# Shaping an antibody against a ribosomal L7/L12 domain protein

A glutamate sits between lysines on a helix of our target, the ribosomal protein L7/L12 C-terminal domain-containing protein from Bacteroidota. The binder is an antibody Fv. All structures and effects here come from computer prediction, not measurement, and real binding may differ.

Target sequence: MVKIIFESWDVGMRKIPFMKLLNEKAGVSLQEAKNLKDRLVDNNEIIEVEIDDEILAKEILEEAQKLKVNGRLESQ

Starting design: VH: EVQLVESGGGLVQPGGSLRLSCAASGYTFSNYYIHWVRQAPGKGLEWIGGIYPKNGETIFSPKFKGRFTISADTSKNTAYLQMNSLRAEDTAVYYCARARGTFVLRYWGQGTLVTVSS VL: DIQMTQSPSSLSASVGDRVTITCRASSSDESISVHWYQQKPGKAPKLLIYSESRLQSGVPSRFSGSRSGTDFTLTISSLQPEDFATYYCQQSDISTQGITFGQGTKVEIK

Here is the predicted structure of the unmutated complex.
Amino acid sequence: MVKIIFESWDVGMRKIPFMKLLNEKAGVSLQEAKNLKDRLVDNNEIIEVEIDDEILAKEILEEAQKLKVNGRLESQ
Amino acid sequence: EVQLVESGGGLVQPGGSLRLSCAASGYTFSNYYIHWVRQAPGKGLEWIGGIYPKNGETIFSPKFKGRFTISADTSKNTAYLQMNSLRAEDTAVYYCARARGTFVLRYWGQGTLVTVSS
Amino acid sequence: DIQMTQSPSSLSASVGDRVTITCRASSSDESISVHWYQQKPGKAPKLLIYSESRLQSGVPSRFSGSRSGTDFTLTISSLQPEDFATYYCQQSDISTQGITFGQGTKVEIK
């Protein structure tokens, strides 16, 4: 119900830990986590992840930012 | 509420076959991996394999590949473990578990006992 | 294949004790994660900690986990009567898509 928008990445972005964050904390399948990471990194696509809980979404975004993935929670 | 219910356990002779069912409810069945894990009496947990029902992809412990197969029927919200060429050492409680993502086994069924004995 | 060594195999402790259980992976690869489960007799395992240190919703905060290289630790800061159980570590590897359990640690009342 909350969307996390991942918009870009910085030099030194940690790909494997980002995939693990999506798979293990966000609950996205490994196949989909790989697809999202590849689209963000290889194609510079903006990607979205839906999370039911706003607190969980904020935590995921904060962890992603530590991995040098830039994003935001969807604004109204 | 997420619920998993195993069934199909029982007594079987060595060399026999048995199919276990894992009936799932309370979530969108196709979106989550389901795994099979067994536990012999007095022993530890042993992973068998898992399935992603949306595309039928399976992952397996090398120990069980070939003798055991995993399938899912999305119209029945049910995963299956087909066990062939059963041996006494396959005697165990068999659990199904639904993952958070792929590997984190968040929800477990109650288990079903399989006894392989003459 | 990744091998998990879990220790100790059993321990005796009193209510209020700090308890530490360790698993060691054969590799420190970033693709590896470790998760922890509690199992009581006659019951299915219950998830406690996932991804080394993330506390599963509804699990008391006296449970914690950590990683240092190939060593993964579950800690119970002040053991309670309901914590007498068997604990399992479980490794996952997103590169090989494999799961391995440790052998378990039985925590008994002293």

Numbering runs sequentially along each chain. That glutamate is target Glu24, between Lys20 and Lys25, and it initially meets heavy Arg100 and Val104 and light Ser33, Tyr50 and Ser51. Each mutant is made from, and compared with, the working design, the best so far.

## 1. Heavy K54G + light R54Y

Does heavy K54G + light R54Y gain or lose affinity? It is predicted to gain, and becomes the working design.

Light Arg54, in CDR-L2, forms a salt bridge with target Glu63 but sits against the equally positive target Lys25. Tyrosine touches both and hydrogen-bonds to Glu63, plausibly keeping a polar link without the repulsion. Heavy 54 has no lasting contact either way, but its edit could contribute.

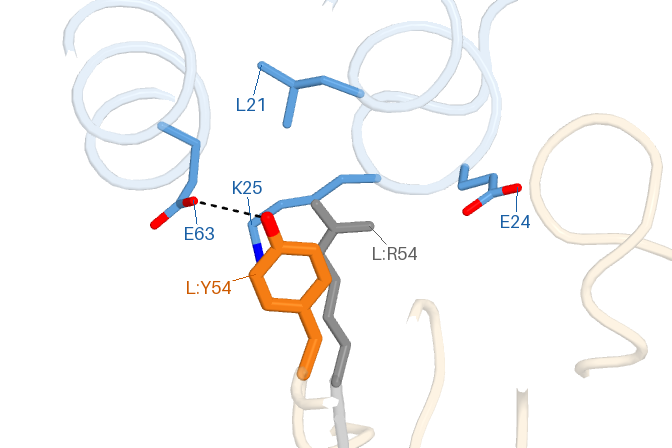
Light R54Y beside target Lys25 and Glu63, with the old side chain gray, the new one orange and target residues blue. Only one of the repeated predictions is pictured each time, with dashes for its possible hydrogen bonds; the text goes by what most predictions agree on, which may be fewer bonds.

## 2. Heavy S30T + light I94F

Is complex formation favoured or disfavoured by heavy S30T + light I94F? Strongly disfavoured, the prediction says.

Light Ile94, in CDR-L3, rests against target Met19, Lys20 and Leu30, a largely greasy patch. Phenylalanine also reaches target Asn23 and Glu24, while light Glu30 leaves target Ile16. Heavy 30 stays off the target. More contact need not mean a better fit.

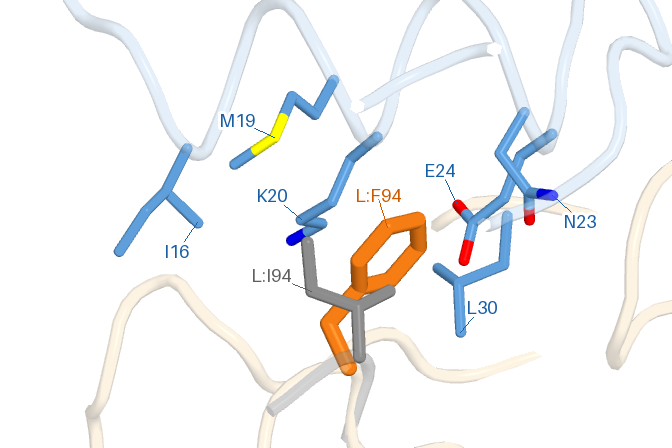
Light I94F among target Met19, Lys20, Asn23, Glu24 and Leu30.

## 3. Heavy L105F + light I94F

Would you keep heavy L105F + light I94F or drop it? Drop it; modelled binding suffers.

The ring at light 94 again adds target Asn23. Heavy 105 makes no steady contact, but its CDR-H3 neighbour Val104 loses target Glu24, so either edit might be disturbing the fit.

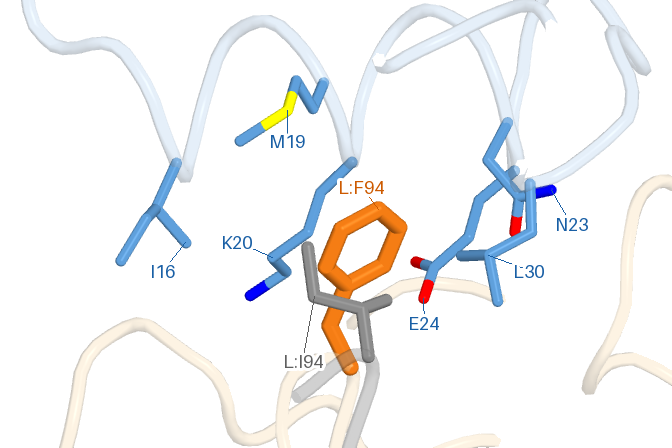
Light I94F near target Met19, Lys20, Asn23 and Leu30.

## 4. Heavy V104F + light S51M

Hypothetically, would heavy V104F + light S51M make binding worse or better? Much worse, by prediction.

Both larger side chains touch target Glu24, but methionine cannot replace the hydrogen bond from light Ser51. Light Ser33 and heavy Arg100 lose their bonds to Glu24 too. Surrounding a carboxylate with grease while removing its partners is probably costly.

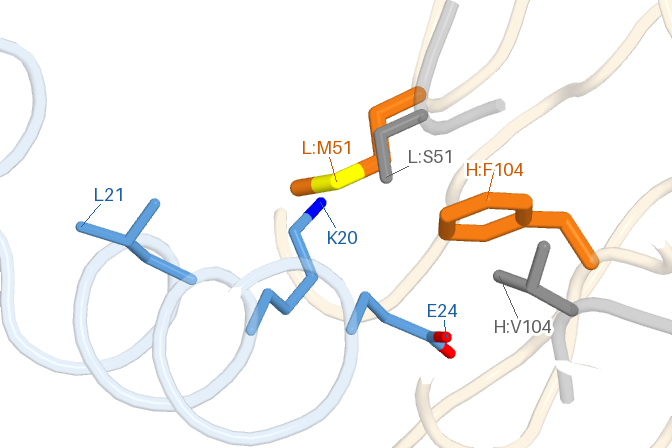
Light S51M and heavy V104F around target Lys20, Leu21 and Glu24.

## 5. Light S31L + light I94F

If light S31L + light I94F were made, would it lose grip? No, the computed grip stays about the same, and the working design stands.

Light Ser31 only grazes the target, whereas leucine settles against target Ile16. Phenylalanine spreads as in mutant 2, and light Gln97 loses target Leu30. The leucine may offset a cost from the ring, though neither is tested alone.

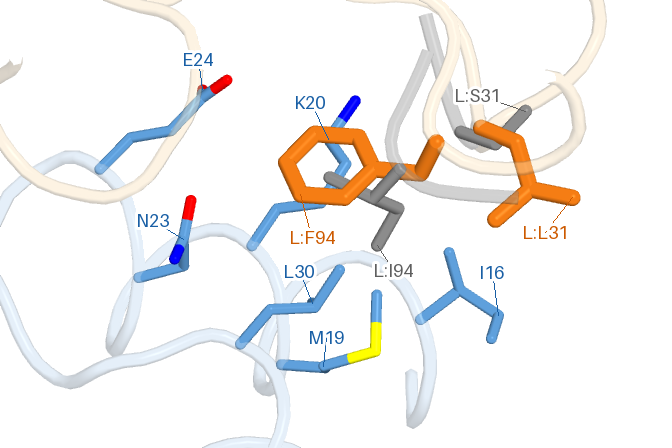
Light I94F and S31L with target Ile16, Met19, Lys20 and Leu30.

## 6. Heavy N55D + light S92N

Should heavy N55D + light S92N be avoided? Not necessarily; it is predicted to be neutral, and is not carried forward.

Light Asn92 hydrogen-bonds to target Glu24, which serine only brushed. Target Lys20 trades its bond with light Ser33 for a salt bridge with light Glu52, and heavy 55 loses a faint contact with target Gln31. These exchanges may cancel out.

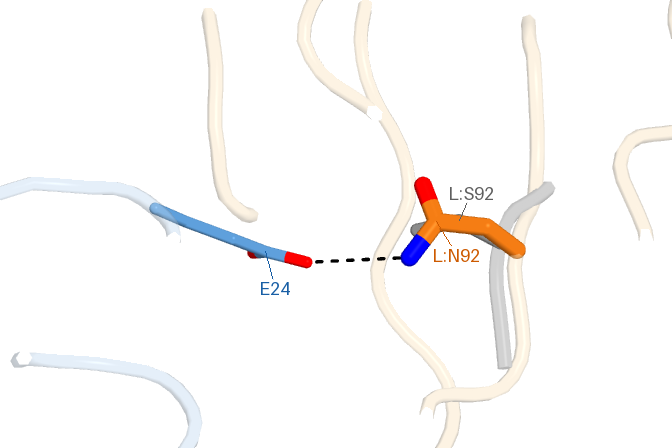
Light S92N beside target Glu24.

## 7. Light S92V + light I94L

Does light S92V + light I94L gain or lose affinity? Neither; expected affinity hardly moves, so the working design stays.

Light Val92 makes no steady contact, and light Leu94 holds target Lys20 and Leu30 but not Met19. Light Glu52 pairs with Lys20, while heavy Arg100 gives up its bonds to the backbone of target Glu24 and Lys25, perhaps an even trade.

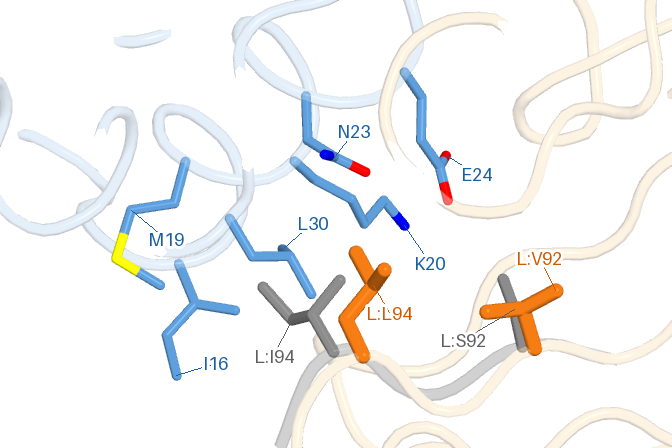
Light I94L and S92V near target Met19, Lys20, Glu24 and Leu30.

## 8. Heavy T102I + light S92L

Is complex formation favoured or disfavoured by heavy T102I + light S92L? It is predicted to be heavily disfavoured.

No reliable bound arrangement emerges, so the new contacts are unknown. Isoleucine lacks the hydroxyl with which heavy Thr102 can bond to target Asn23, and leucine puts nonpolar bulk near target Glu24. Either might be responsible.

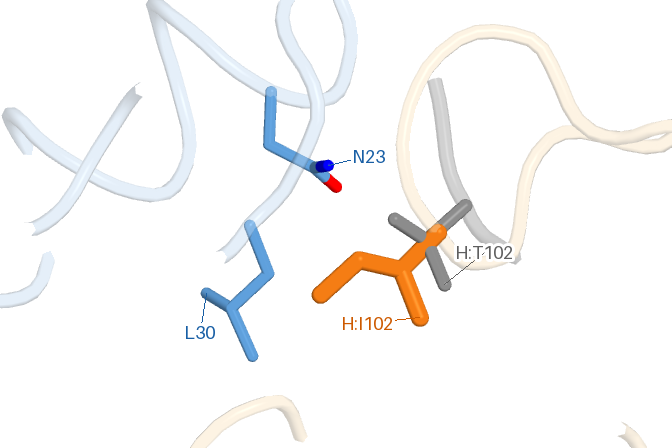
Heavy T102I with target Asn23 and Leu30.

## 9. Heavy E57Y + heavy T102Q

Would you keep heavy E57Y + heavy T102Q? Drop it; predicted binding falls.

Glutamine is polar, yet it only skims target Asn23 and Leu30, and light Ile94 slips off target Met19. Heavy 57 has no steady contact before or after. With mutant 8, this suggests that heavy 102 needs threonine's short reach as well as its polarity.

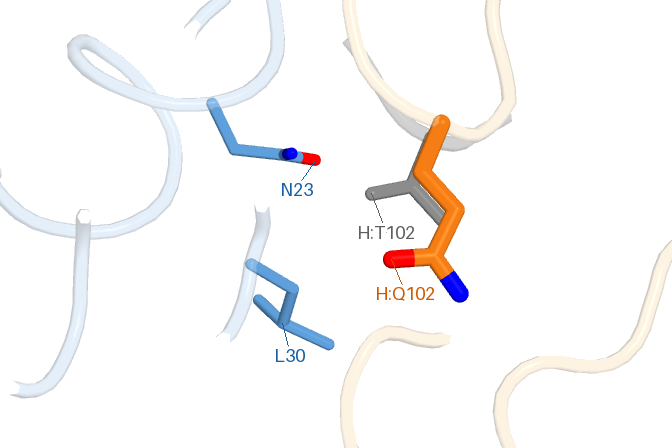
Heavy T102Q with target Asn23 and Leu30.

## 10. Heavy G101D + light Y54F

Would heavy G101D + light Y54F make a worse binder or a better one? Far worse, as computed.

The model cannot place this mutant with confidence. Heavy Gly101 lies close to target Asn23, Gly27 and Val28, where aspartate may not fit. Phenylalanine at light 54 lacks the hydroxyl that bonds to target Glu63. The effects cannot be separated.

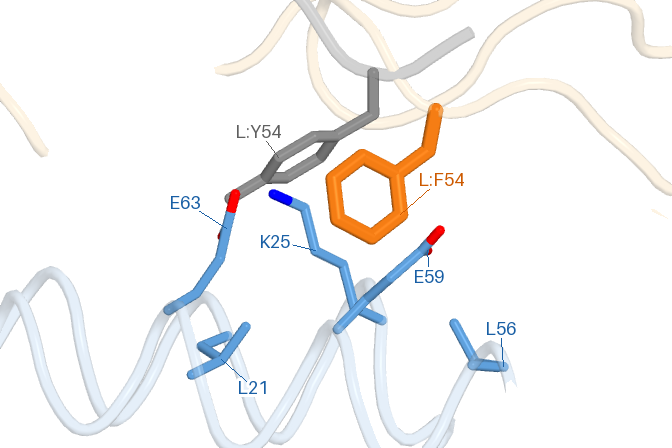
Light Y54F near target Lys25 and Glu63.

## 11. Heavy V104I + light I94E

Would heavy V104I + light I94E lose grip? Yes, its modelled grip loosens sharply.

Heavy Ile104 touches target Glu24 as valine does. Light Glu94, however, abandons target Met19 and brings a negative charge near Glu24. Repulsion, in a spot suited to hydrocarbon, is the likelier cause.

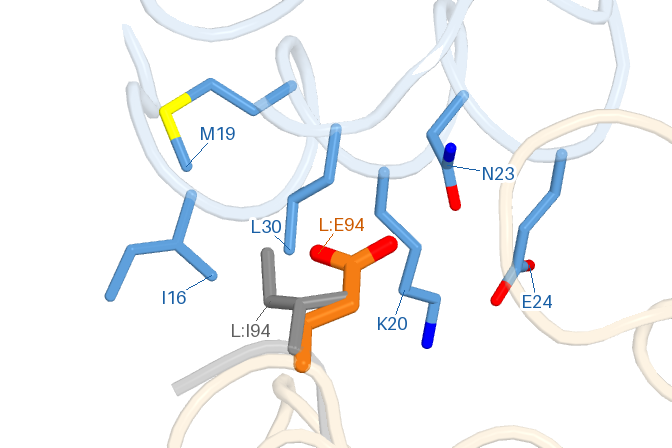
Light I94E among target Met19, Lys20, Glu24 and Leu30.

## 12. Light Y54L + light I94Y

Should light Y54L + light I94Y be avoided? Yes, predicted binding drops steeply.

Light Leu54 keeps target Lys25 but loses Glu63. Light Tyr94 hydrogen-bonds to target Asn23 and Glu24 yet leaves Met19, and light Glu30, Tyr50 and Gln97 each shed contact. The new bonds apparently cannot repay these losses.

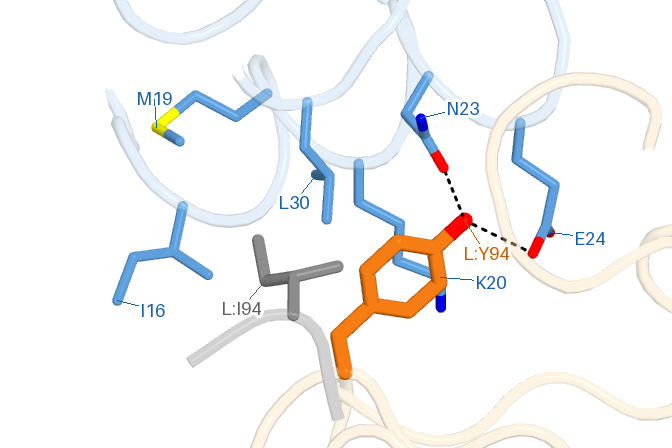
Light I94Y among target Met19, Asn23, Glu24 and Leu30.

## 13. Light I32M + light I94V

Does light I32M + light I94V gain or lose affinity? The prediction is a loss.

Light 32 bonds to target Lys20 through its backbone, which methionine preserves, and valine keeps the partners of light Ile94. Heavy Val104 loses target Glu24, while heavy Thr102 gains a bond to the backbone of target Leu30. These contacts offer no clear explanation.

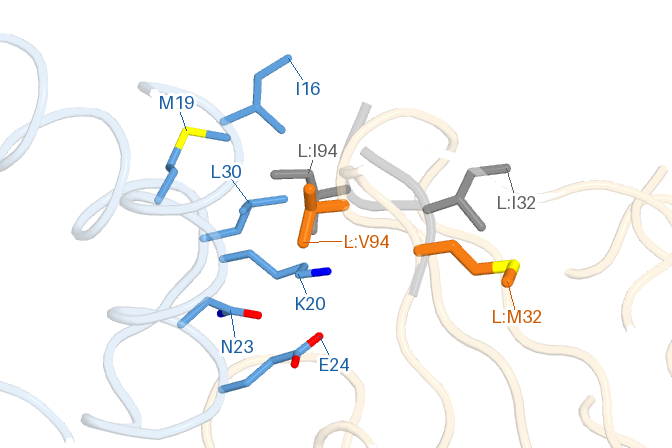
Light I94V and I32M near target Met19, Lys20 and Leu30.

## 14. Light I32L + light Y50S

Is complex formation favoured by light I32L + light Y50S? No, it is computed to be disfavoured.

Light 32 again keeps its backbone bond. Light Tyr50, a framework residue, lies against target Glu24 and Lys25 and hydrogen-bonds to the latter; serine reaches neither. Light Tyr54 also loses target Glu63, hinting that one ring supports the other.

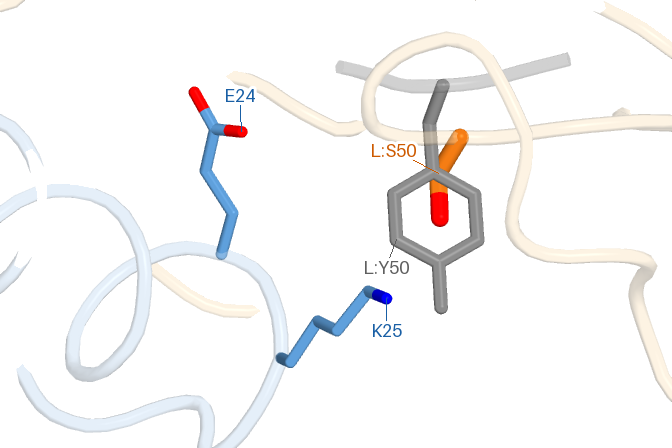
Light Y50S beside target Glu24 and Lys25.

## 15. Heavy E57T + heavy R100Y

Would you keep heavy E57T + heavy R100Y? Drop it; binding is expected to weaken.

Heavy Arg100 bonds to the backbone of target Glu24 and Lys25. Tyrosine covers target Glu24 through Gly27 and forms backbone bonds of its own, while heavy 57 stays out of contact. The contacts leave the decline unexplained, though a positive charge may suit the end of this helix.

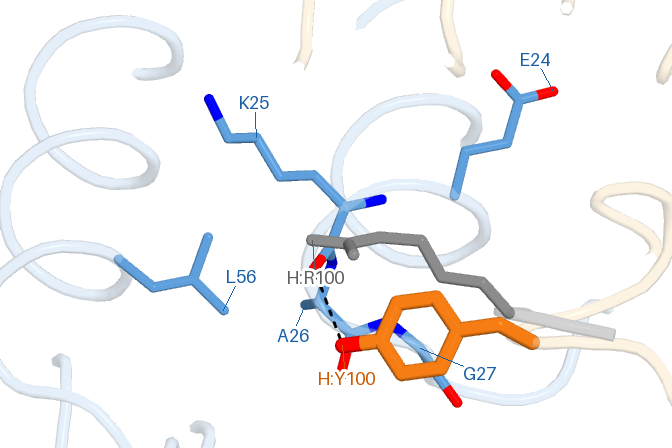
Heavy R100Y along target Glu24, Lys25, Ala26 and Gly27.

## 16. Heavy R106D + light I94L

Would heavy R106D + light I94L make binding worse or better? Better, by prediction, and it becomes the working design.

Light Leu94 retains target Met19, Lys20 and Leu30. As in mutant 7, light Glu52 gains a salt bridge to Lys20 and heavy Arg100 loses its backbone bonds. That mutant was neutral, so heavy Asp106 may help despite making no steady contact, perhaps by reducing positive charge near a lysine-rich surface. It is never tested alone.

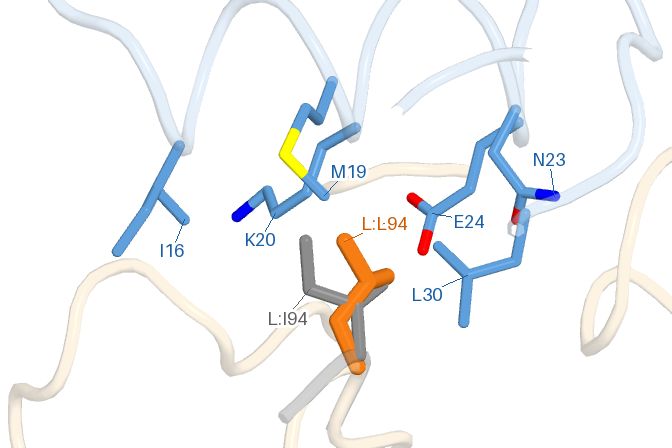
Light I94L against target Met19, Lys20 and Leu30.

## 17. Light E30L + light Y50P

If light E30L + light Y50P were made, would it lose grip? Yes, the predicted grip becomes much looser, so both edits are left behind.

Leucine at light 30, in CDR-L1, forfeits the salt bridge with target Arg14 and the contact with Ile16. Light Pro50 loses target Glu24 and Lys25, and light Tyr54 again loses its bond to target Glu63. Both edits plausibly hurt.

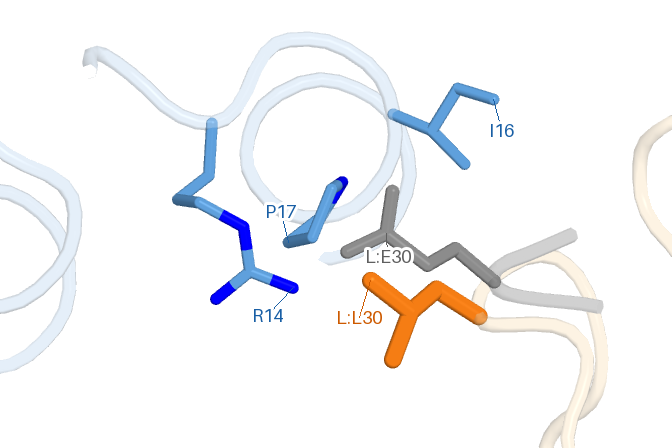
Light E30L beside target Arg14, Ile16 and Pro17.

## What this target wants

The best design is mutant 16, carrying heavy K54G + heavy R106D + light R54Y + light I94L. It is predicted to bind far better than the start, with a confidently modelled interface.

Final design: VH: EVQLVESGGGLVQPGGSLRLSCAASGYTFSNYYIHWVRQAPGKGLEWIGGIYPGNGETIFSPKFKGRFTISADTSKNTAYLQMNSLRAEDTAVYYCARARGTFVLDYWGQGTLVTVSS VL: DIQMTQSPSSLSASVGDRVTITCRASSSDESISVHWYQQKPGKAPKLLIYSESYLQSGVPSRFSGSRSGTDFTLTISSLQPEDFATYYCQQSDLSTQGITFGQGTKVEIK

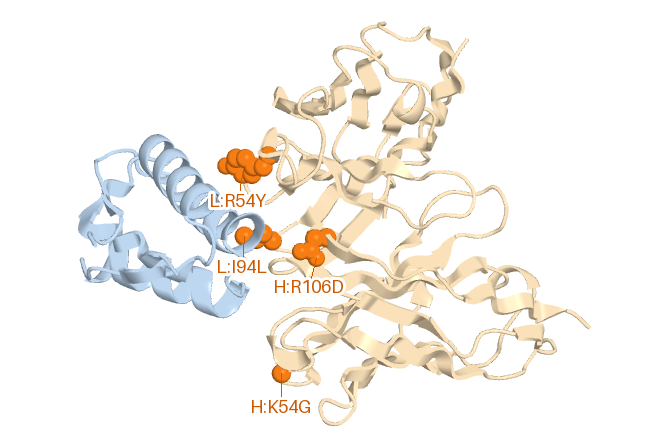
The final complex, with the target pale blue, the binder pale orange and side chains that differ from the start as orange spheres.

The predictions favour small hydroxyls at light 33 and 51 to bond with target Glu24, and a compact heavy Val104 alongside. They favour tyrosines at light 50 and 54 for target Lys25 and Glu63, and glutamates at light 30 and 52 for target Arg14 and Lys20. Target Asn23 appears to want the short, polar heavy Thr102, with Gly101 and Arg100 retained next to it. The patch of target Met19, Lys20 and Leu30 suits leucine or isoleucine at light 94.

Because edits came in pairs, individual preferences remain inferences. Still, the predictions argue against negative charge or greasy bulk near target Glu24, and against removing either tyrosine. Aromatic rings at light 94 or heavy 100 touch more of the target, yet never appear in a mutant with better predicted binding.